Refining a minibinder against UPF0179 protein C0200_04860

The surface covered on UPF0179 protein C0200_04860, from the TACK group, consists of an exposed β-strand edge and the loops and short helices around it. A 66-residue minibinder lays its third strand along that edge, pairing with it through backbone hydrogen bonds, while its two helices meet neighboring patches.

Target sequence: MKKPTYISCLLSSHMSERIILVPSYLAHQDESFIFISSASECNKCKHRPACVEGLMPGRVYRIIEVREKTFECSVHGEVKPVKITMSDLRAALPEKIAIEGALVNFPSIKCNDMRKRMYDLCNPPGIKPGDRVLIKKIEGVLGEYEGERLVLCVIRPY

Starting binder sequence: MKVYVKKQPNGSYSLRIEFDDGGTFKVLARPKSKSPSSKITAEELFEGLKEYYPDVEDKIDEIIYE

Folding the sequences together gives this model.
Amino acid sequence: MKKPTYISCLLSSHMSERIILVPSYLAHQDESFIFISSASECNKCKHRPACVEGLMPGRVYRIIEVREKTFECSVHGEVKPVKITMSDLRAALPEKIAIEGALVNFPSIKCNDMRKRMYDLCNPPGIKPGDRVLIKKIEGVLGEYEGERLVLCVIRPY
Amino acid sequence: MKVYVKKQPNGSYSLRIEFDDGGTFKVLARPKSKSPSSKITAEELFEGLKEYYPDVEDKIDEIIYE
């Protein structure tokens, strides 16, 4: 079984997993993190050229495998290789567009109480309105909010 | 939500965010400095988080320094 090319891998679902280097304090199975980036400082790191290349700033990732080999990074100190995947998120979607398997643009949903968990379902960390998302599963009805019937979905940013 | 702040042995800071339902995530950042020896400050982590989660300051109930 041969691995796809880099371009093919970036366009296929089996390339959603990748190896990066993370600080040892982050390197735990099932740990989730949001990636923040403003520069390509890993290009100066001599240990791994694919440290964080290809990560999308603002996305949430989950660590699915930790490798115990350690390396030294001038920015992060001790780092370990980990396998990551883009994290599934739970979000509210209008019932009229919530179709399992559909790829939709994430809508702007009016949720008027910023203190409630409902607001975080309408505005989940790691995506913003206009982002394309895959609807993986519909988990139930949330009710009506501002005249819109909402359902709870498991989604993945595309 | 709760935010846990820790200074790591190398002098960089880390953040861990814990939601009311027990879900957590951390922040992985690249420093904005051109210097490869730049340490990641807590302020850089918060500013980066606010860029992608702009309501976060209004949701913090407690900041815990570990």

All structures and binding effects described here are computed, not measured. Each variant is built on, and compared with, the best design so far, called the template.

The first variant is N10S/Y52V. Binder loop residue N10 hydrogen-bonds to the backbone of target H76, and Y52, in the first helix, rests against target I36, P57 and G58. With these substitutions, the target is predicted to find the binder an essentially unchanged partner. S10 touches the histidine without the bond, and V52 reaches the same residues as tyrosine, which may explain the tolerance. The starting design remains the template.

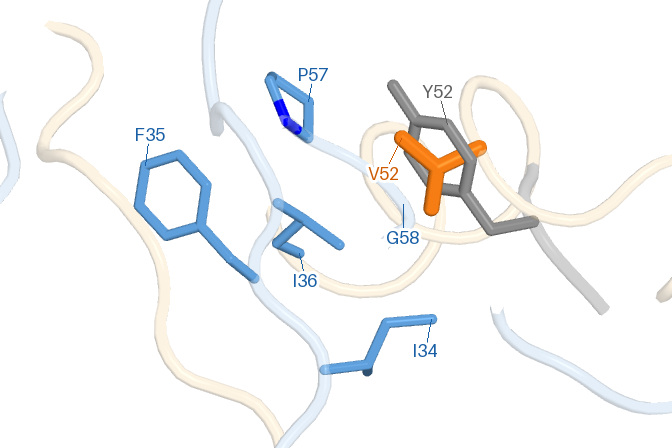
Y52V beside target I36, P57 and G58, with the old side chain gray, the new one orange and target residues blue. These views use one predicted model apiece and draw its polar contacts as dashes; a bond that most other predictions lack is treated as absent in the text.

N10I/R30E replaces the same asparagine along with loop residue R30, whose backbone pairs with target I36. In this binder, the pair boosts predicted binding. I10 lies against target H76 and G77, while E30 keeps the backbone pairing and reaches target V52. Added packing at either position could be responsible, and both substitutions enter the template.

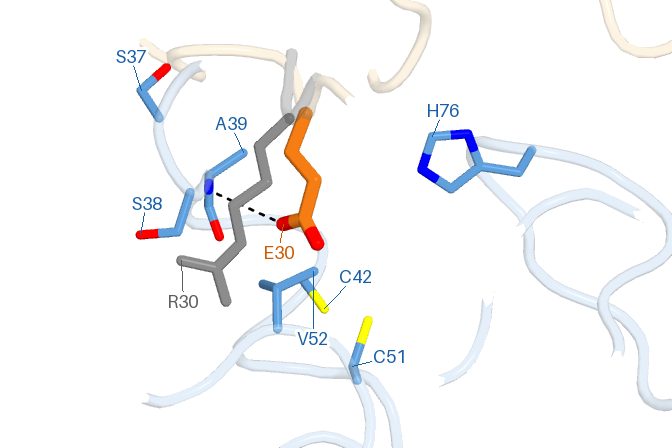
R30E among target S37, C42, V52 and H76.

I10Y/L45D alters I10, next to target H76 and G77, and first-helix residue L45, which grazes target I36. Here the prediction is that binding is sharply down. Y10 keeps the same neighbors, but D45 has no stable target contact, the binder shifts, and E30 loses its backbone pairing. A charge replacing leucine may disturb the binder's own core.

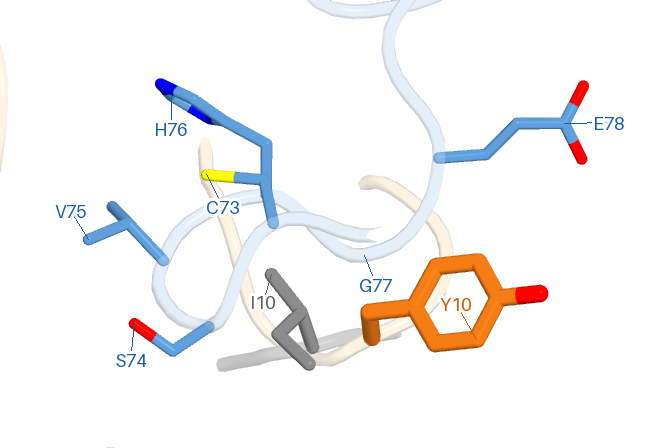
I10Y beside target V75, H76 and G77.

V27Y/E30Q changes third-strand V27, which sits against target I34 and I36, and E30, which contacts target I36 and V52. The computed consequence is that binding worsens greatly. The binder can no longer be placed reliably, so new contacts cannot be read. One possibility is that tyrosine is too bulky for the space beside the paired strands.

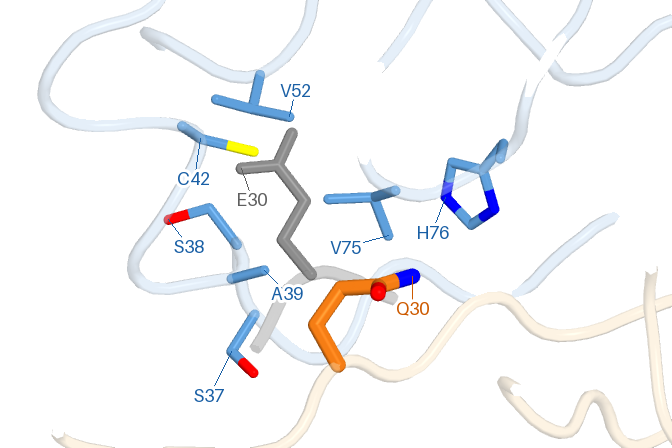
E30Q with target S37, A39, V52 and H76.

In L28V/D55R, the original third-strand leucine touches target L26, F33 and F35, and the second-helix aspartate touches target M114 and hydrogen-bonds to target Y119. Bearing these substitutions, the binder is expected to bind less strongly. V28 preserves strand pairing but packs against only target F33, and R55 loses the tyrosine. Valine probably underfills a hydrophobic patch, although either loss could matter.

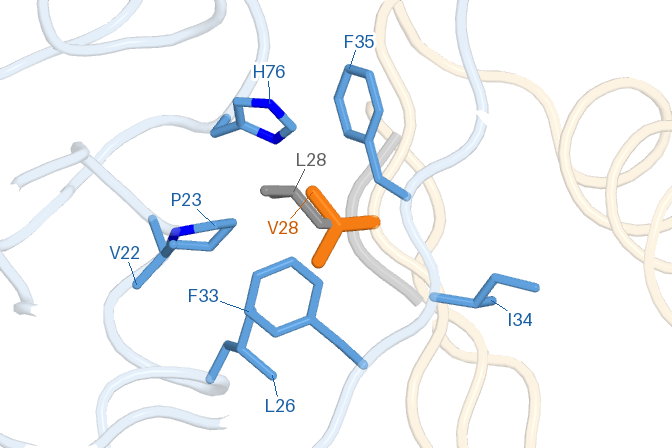
L28V facing target L26, F33 and F35.

K26N/E30F/K32D spans the third strand and the following loop. K26 pairs with the target strand, touches target L26 and E31, and bonds to the backbone of target Y25; E30 contacts target I36 and V52; K32 skims target A39. With all three engineered in, the target is predicted to find a tighter partner.

F30 settles among target F35, C42, V52, C73, V75 and H76, with backbone bonds to target S37 and A39. N26 hydrogen-bonds to target E31 and S32, and D32 to target S40. Filling a largely nonpolar pocket with a ring is a plausible source of the gain, but the new polar bonds may share the credit. This variant becomes the template.

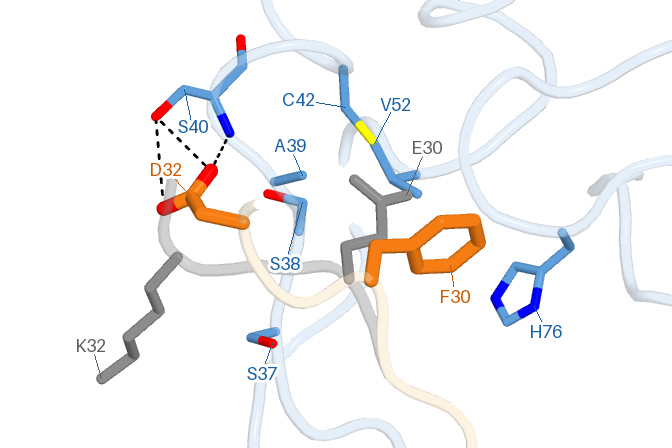
E30F and K32D among target A39, S40, C42, V52 and H76.

T41A/K59R combines a loop threonine lacking stable target contact with second-helix K59, which leans on target Y119 and forms a salt bridge with target D120. In this binder, the combination reduces modelled binding. R59 keeps both interactions and adds a bond to the backbone of target M114, while A41 stays off the interface. Binder F19, F30 and D32 lose some packing, but the contacts reveal no clear cause.

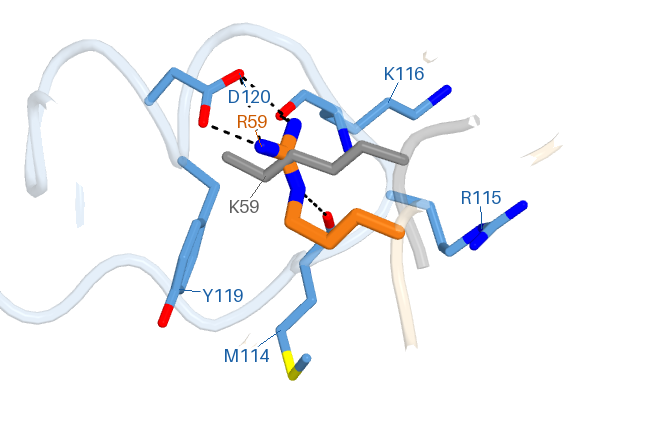
K59R near target M114, Y119 and D120.

M1Y/Y52K changes the first residue, which has no lasting target contact, and the tyrosine covering target I36, P57 and G58. The call is that predicted binding is far down, with no dependable bound arrangement. Since valine is tolerated at position 52, a charge against this nonpolar patch is a likelier problem than loss of the ring, though M1Y may contribute.

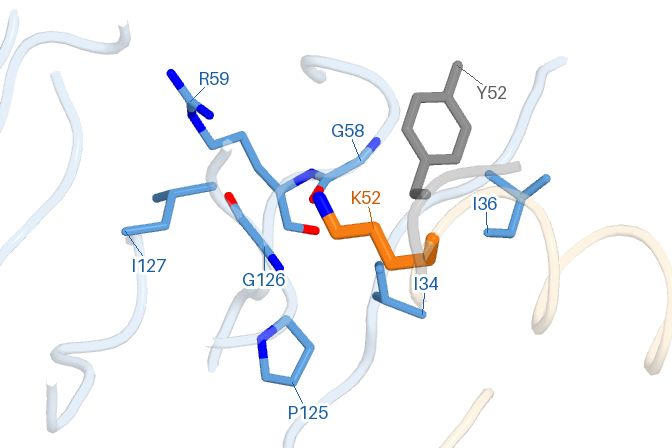
Y52K laid onto the template's pose, near target I34, I36 and G58.

Q8E/G48A involves first-strand Q8, against target Y25, and first-helix G48, just within reach of target I36. The consequence in the model is that binding worsens. E8 keeps its neighbor, A48 presses on the isoleucine, and binder D32 now lies close to the like-charged target E41. Repulsion or crowding could account for the decline.

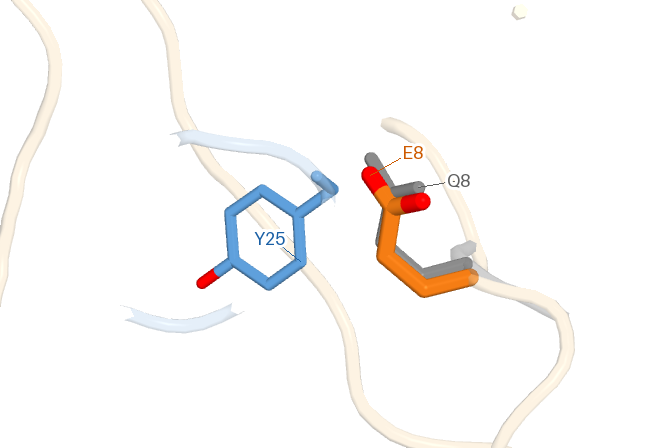
Q8E beside target Y25.

F19N/K59F/D61W replaces second-strand F19, which touches target D120 and P125, the salt-bridging K59, and loop residue D61, which has no stable partner. So substituted, the binder is predicted to bind with about the same strength. N19 retains only target D120, F59 lies against target K116 and Y119, and W61 stays unengaged. New packing may offset the lost salt bridge. The template is kept.

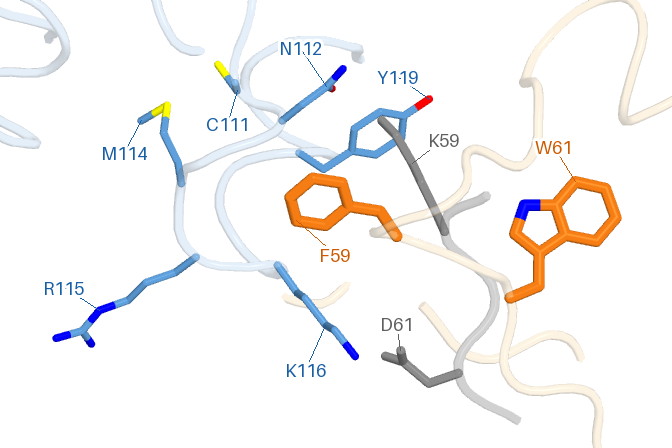
K59F and D61W near target K116 and Y119, with the old binder laid onto the new pose.

D21N/K59R pairs a loop aspartate that makes no steady contact with the lysine beside target Y119 and D120. If these are engineered in, the target is expected to find the binder a tighter partner. N21 hydrogen-bonds to the backbones of target R90 and D120 and touches target L121, while R59 maintains the salt bridge. Because K59R also occurs in a variant that fares worse, D21N is the likelier contributor, perhaps because a neutral amide can approach the target's aspartate and donate hydrogen bonds. Both are carried forward.

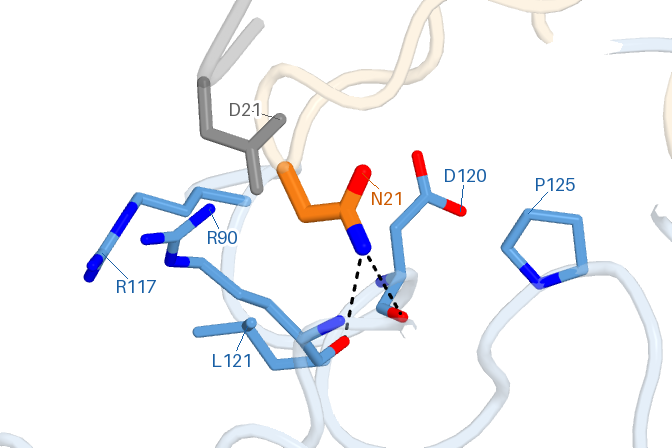
D21N near target R90, D120 and L121, with the old binder laid onto the new pose.

F46I/G48A/Y53I covers the first helix and the loop after it. F46 has no stable target contact and G48 brushes target I36, whereas Y53 touches target I34 and P125 and bonds to the backbones of target G58 and G126. Together, the substitutions reduce predicted binding. I53 disengages, and binder F19 and F25 lose target I34, suggesting a loosened hydrophobic cluster. No single substitution can be blamed.

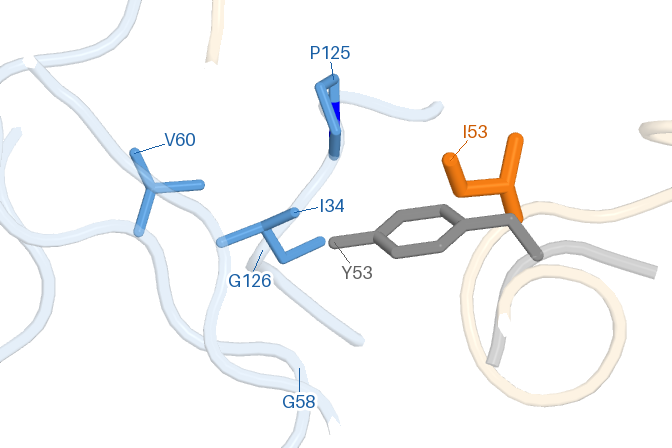
Y53I with target I34, G58, P125 and G126.

T24Y/G48L enlarges two residues in marginal contact, third-strand T24 with target S32 and G48 with target I36. The computed verdict is that binding is down. Y24 remains peripheral and L48 meets the isoleucine, but binder N21 loses its bonds to the target backbone. Each variant enlarging G48 has fared worse, hinting that the helix needs clearance here.

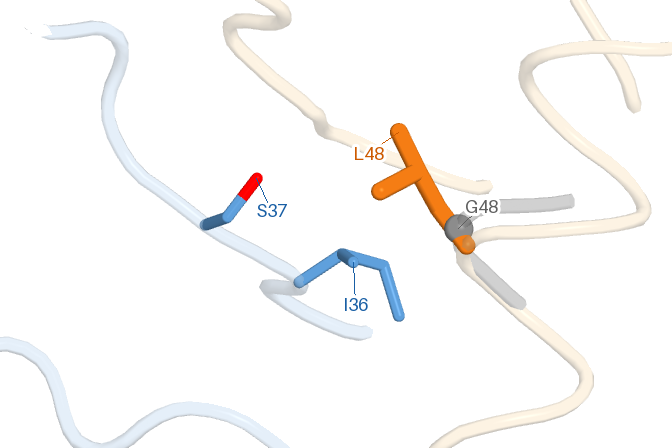
G48L beside target I36 and S37.

I10S/L49A trims I10, now only lightly touching target H76, and first-helix L49, which grazes target I34 and I36. The predicted consequence is that binding roughly holds, and the template stays. S10 loses steady contact, while A49 still brushes target I36. Neither original side chain appears to contribute much to this interface.

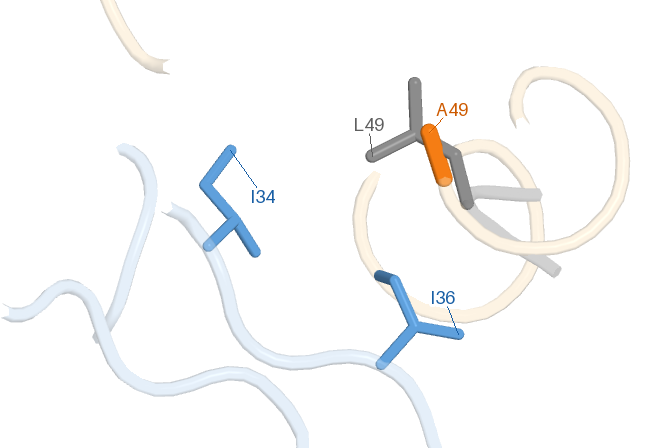
L49A near target I34 and I36.

F19M/Y53I removes two aromatic rings that both touch target I34 and P125. Bearing these substitutions, the binder has nearly unchanged modelled affinity, and neither is adopted. M19 contacts target D120 and P125, and I53 this time keeps the tyrosine's packing, though not its hydrogen bonds. The earlier decline with Y53I may therefore depend on the accompanying F46I or G48A.

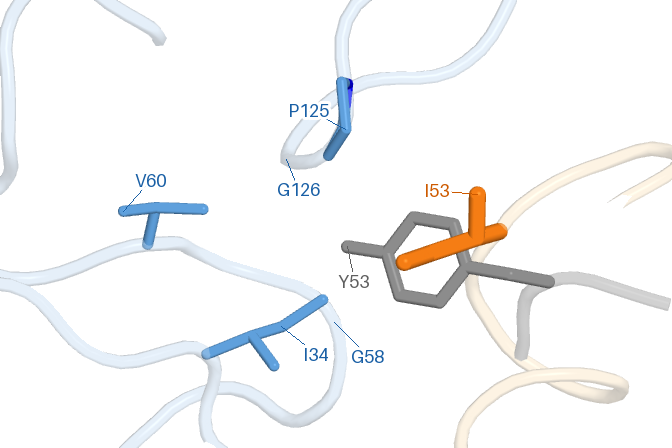
Y53I among target I34, V60 and P125.

F25D/L28F changes two third-strand residues: F25 lies against target S32, I34, V60, L89 and P125, and L28 against target P23, L26, F33 and F35. In this binder, the pair lowers predicted binding. D25 hydrogen-bonds to target S32 but keeps only I34 of its nonpolar target partners. F28 gains target V22 and H76 while losing target F35. Stripping the hydrophobic cover at position 25 seems the likelier cost.

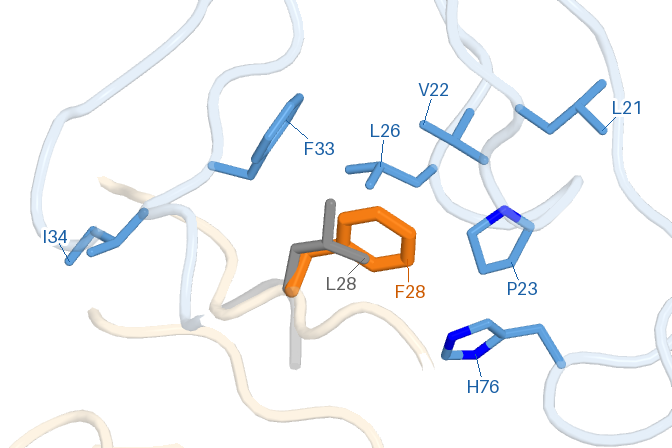
L28F among target V22, P23, L26, F33 and H76.

L28K/R59G replaces that same leucine and the arginine engaging target Y119 and D120. The prediction is that binding is steeply down. K28 retains strand pairing but packs against only target V22 and F33, and G59 cannot form the salt bridge. A charge in a hydrophobic patch and a flexible glycine in a helix are both plausible penalties.

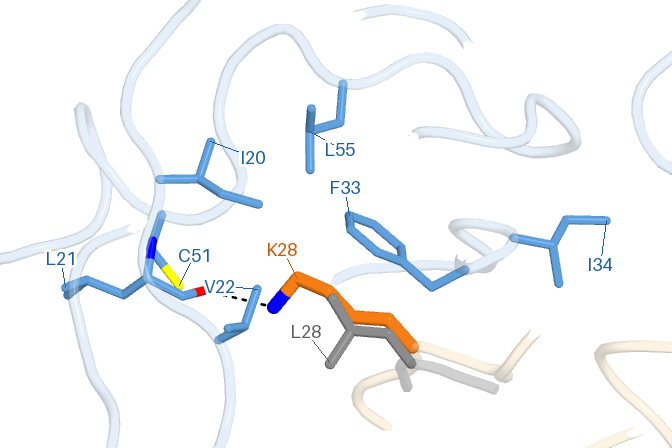
L28K near target V22, F33 and I34.

Q8M/Y52T returns to the glutamine on target Y25 and the tyrosine on target I36, P57 and G58. As computed, binding more or less holds, leaving the template in place. M8 keeps its partner, and T52 still meets target I36 and P57. As with valine, a small uncharged side chain appears sufficient at position 52.

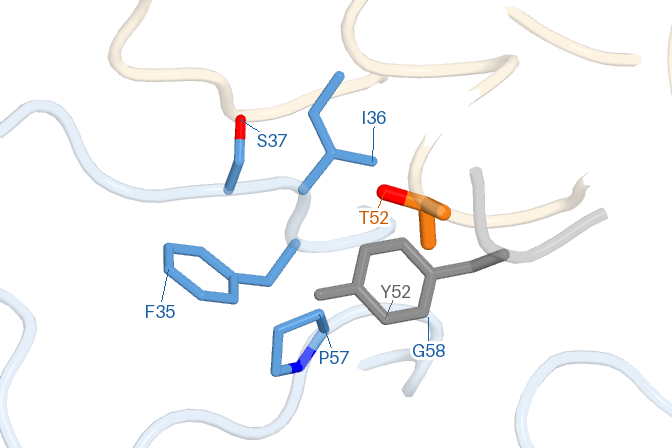
Y52T beside target I36, P57 and G58.

N21Q/I40L alters two loop residues, N21, bonded to the backbones of target R90 and D120, and I40, which touches target H76. With these substitutions, the binder is expected to bind less strongly. Q21 lies against target R117 and L121 without those bonds, and L40 moves to target V75. Glutamine's extra methylene may carry the amide past its partners, although I40L is not tested separately.

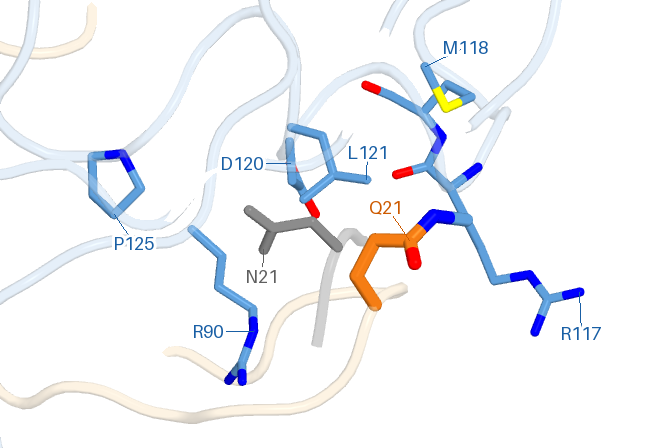
N21Q near target R90, R117, D120 and L121.

The best design is thus the template established by D21N/K59R. It differs from the start by N10I/D21N/K26N/R30F/K32D/K59R and is predicted to bind far better, with a confidently modelled interface.

Final binder sequence: MKVYVKKQPIGSYSLRIEFDNGGTFNVLAFPDSKSPSSKITAEELFEGLKEYYPDVEDRIDEIIYE

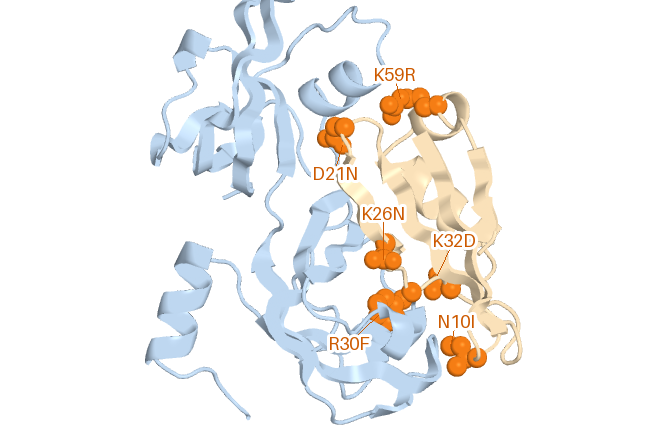
The final complex, with the target pale blue, the binder pale orange and side chains that differ from the start as orange spheres.

The predictions favor a binder whose positions 26 and 28 pair with the backbone of target S32, I34 and I36, flanked by well-fitted hydrophobic side chains. These are phenylalanine at 25 over target I34 and P125, leucine at 28 against target F33 and F35, and phenylalanine at 30 in the pocket around target C42 and V52. Short polar residues secure the margins: asparagine at 21 and 26, and aspartate at 32. Arginine at 59 suits target Y119 and D120, although its salt bridge appears replaceable by packing. Binder positions 10, 19, 49 and 53 allow some variation, and 52 accepts smaller uncharged residues.

The predictions disfavor charges at hydrophobic binder positions 25, 28, 45 and 52, a bulky ring at 27, enlargement of G48 and a longer amide at 21. Each of these cautions is inferred from substitutions made in combination. Taken together, they favor preserving the strand pairing, filling the nonpolar patches without crowding them, and placing short hydrogen-bonding side chains where the target's backbone is exposed.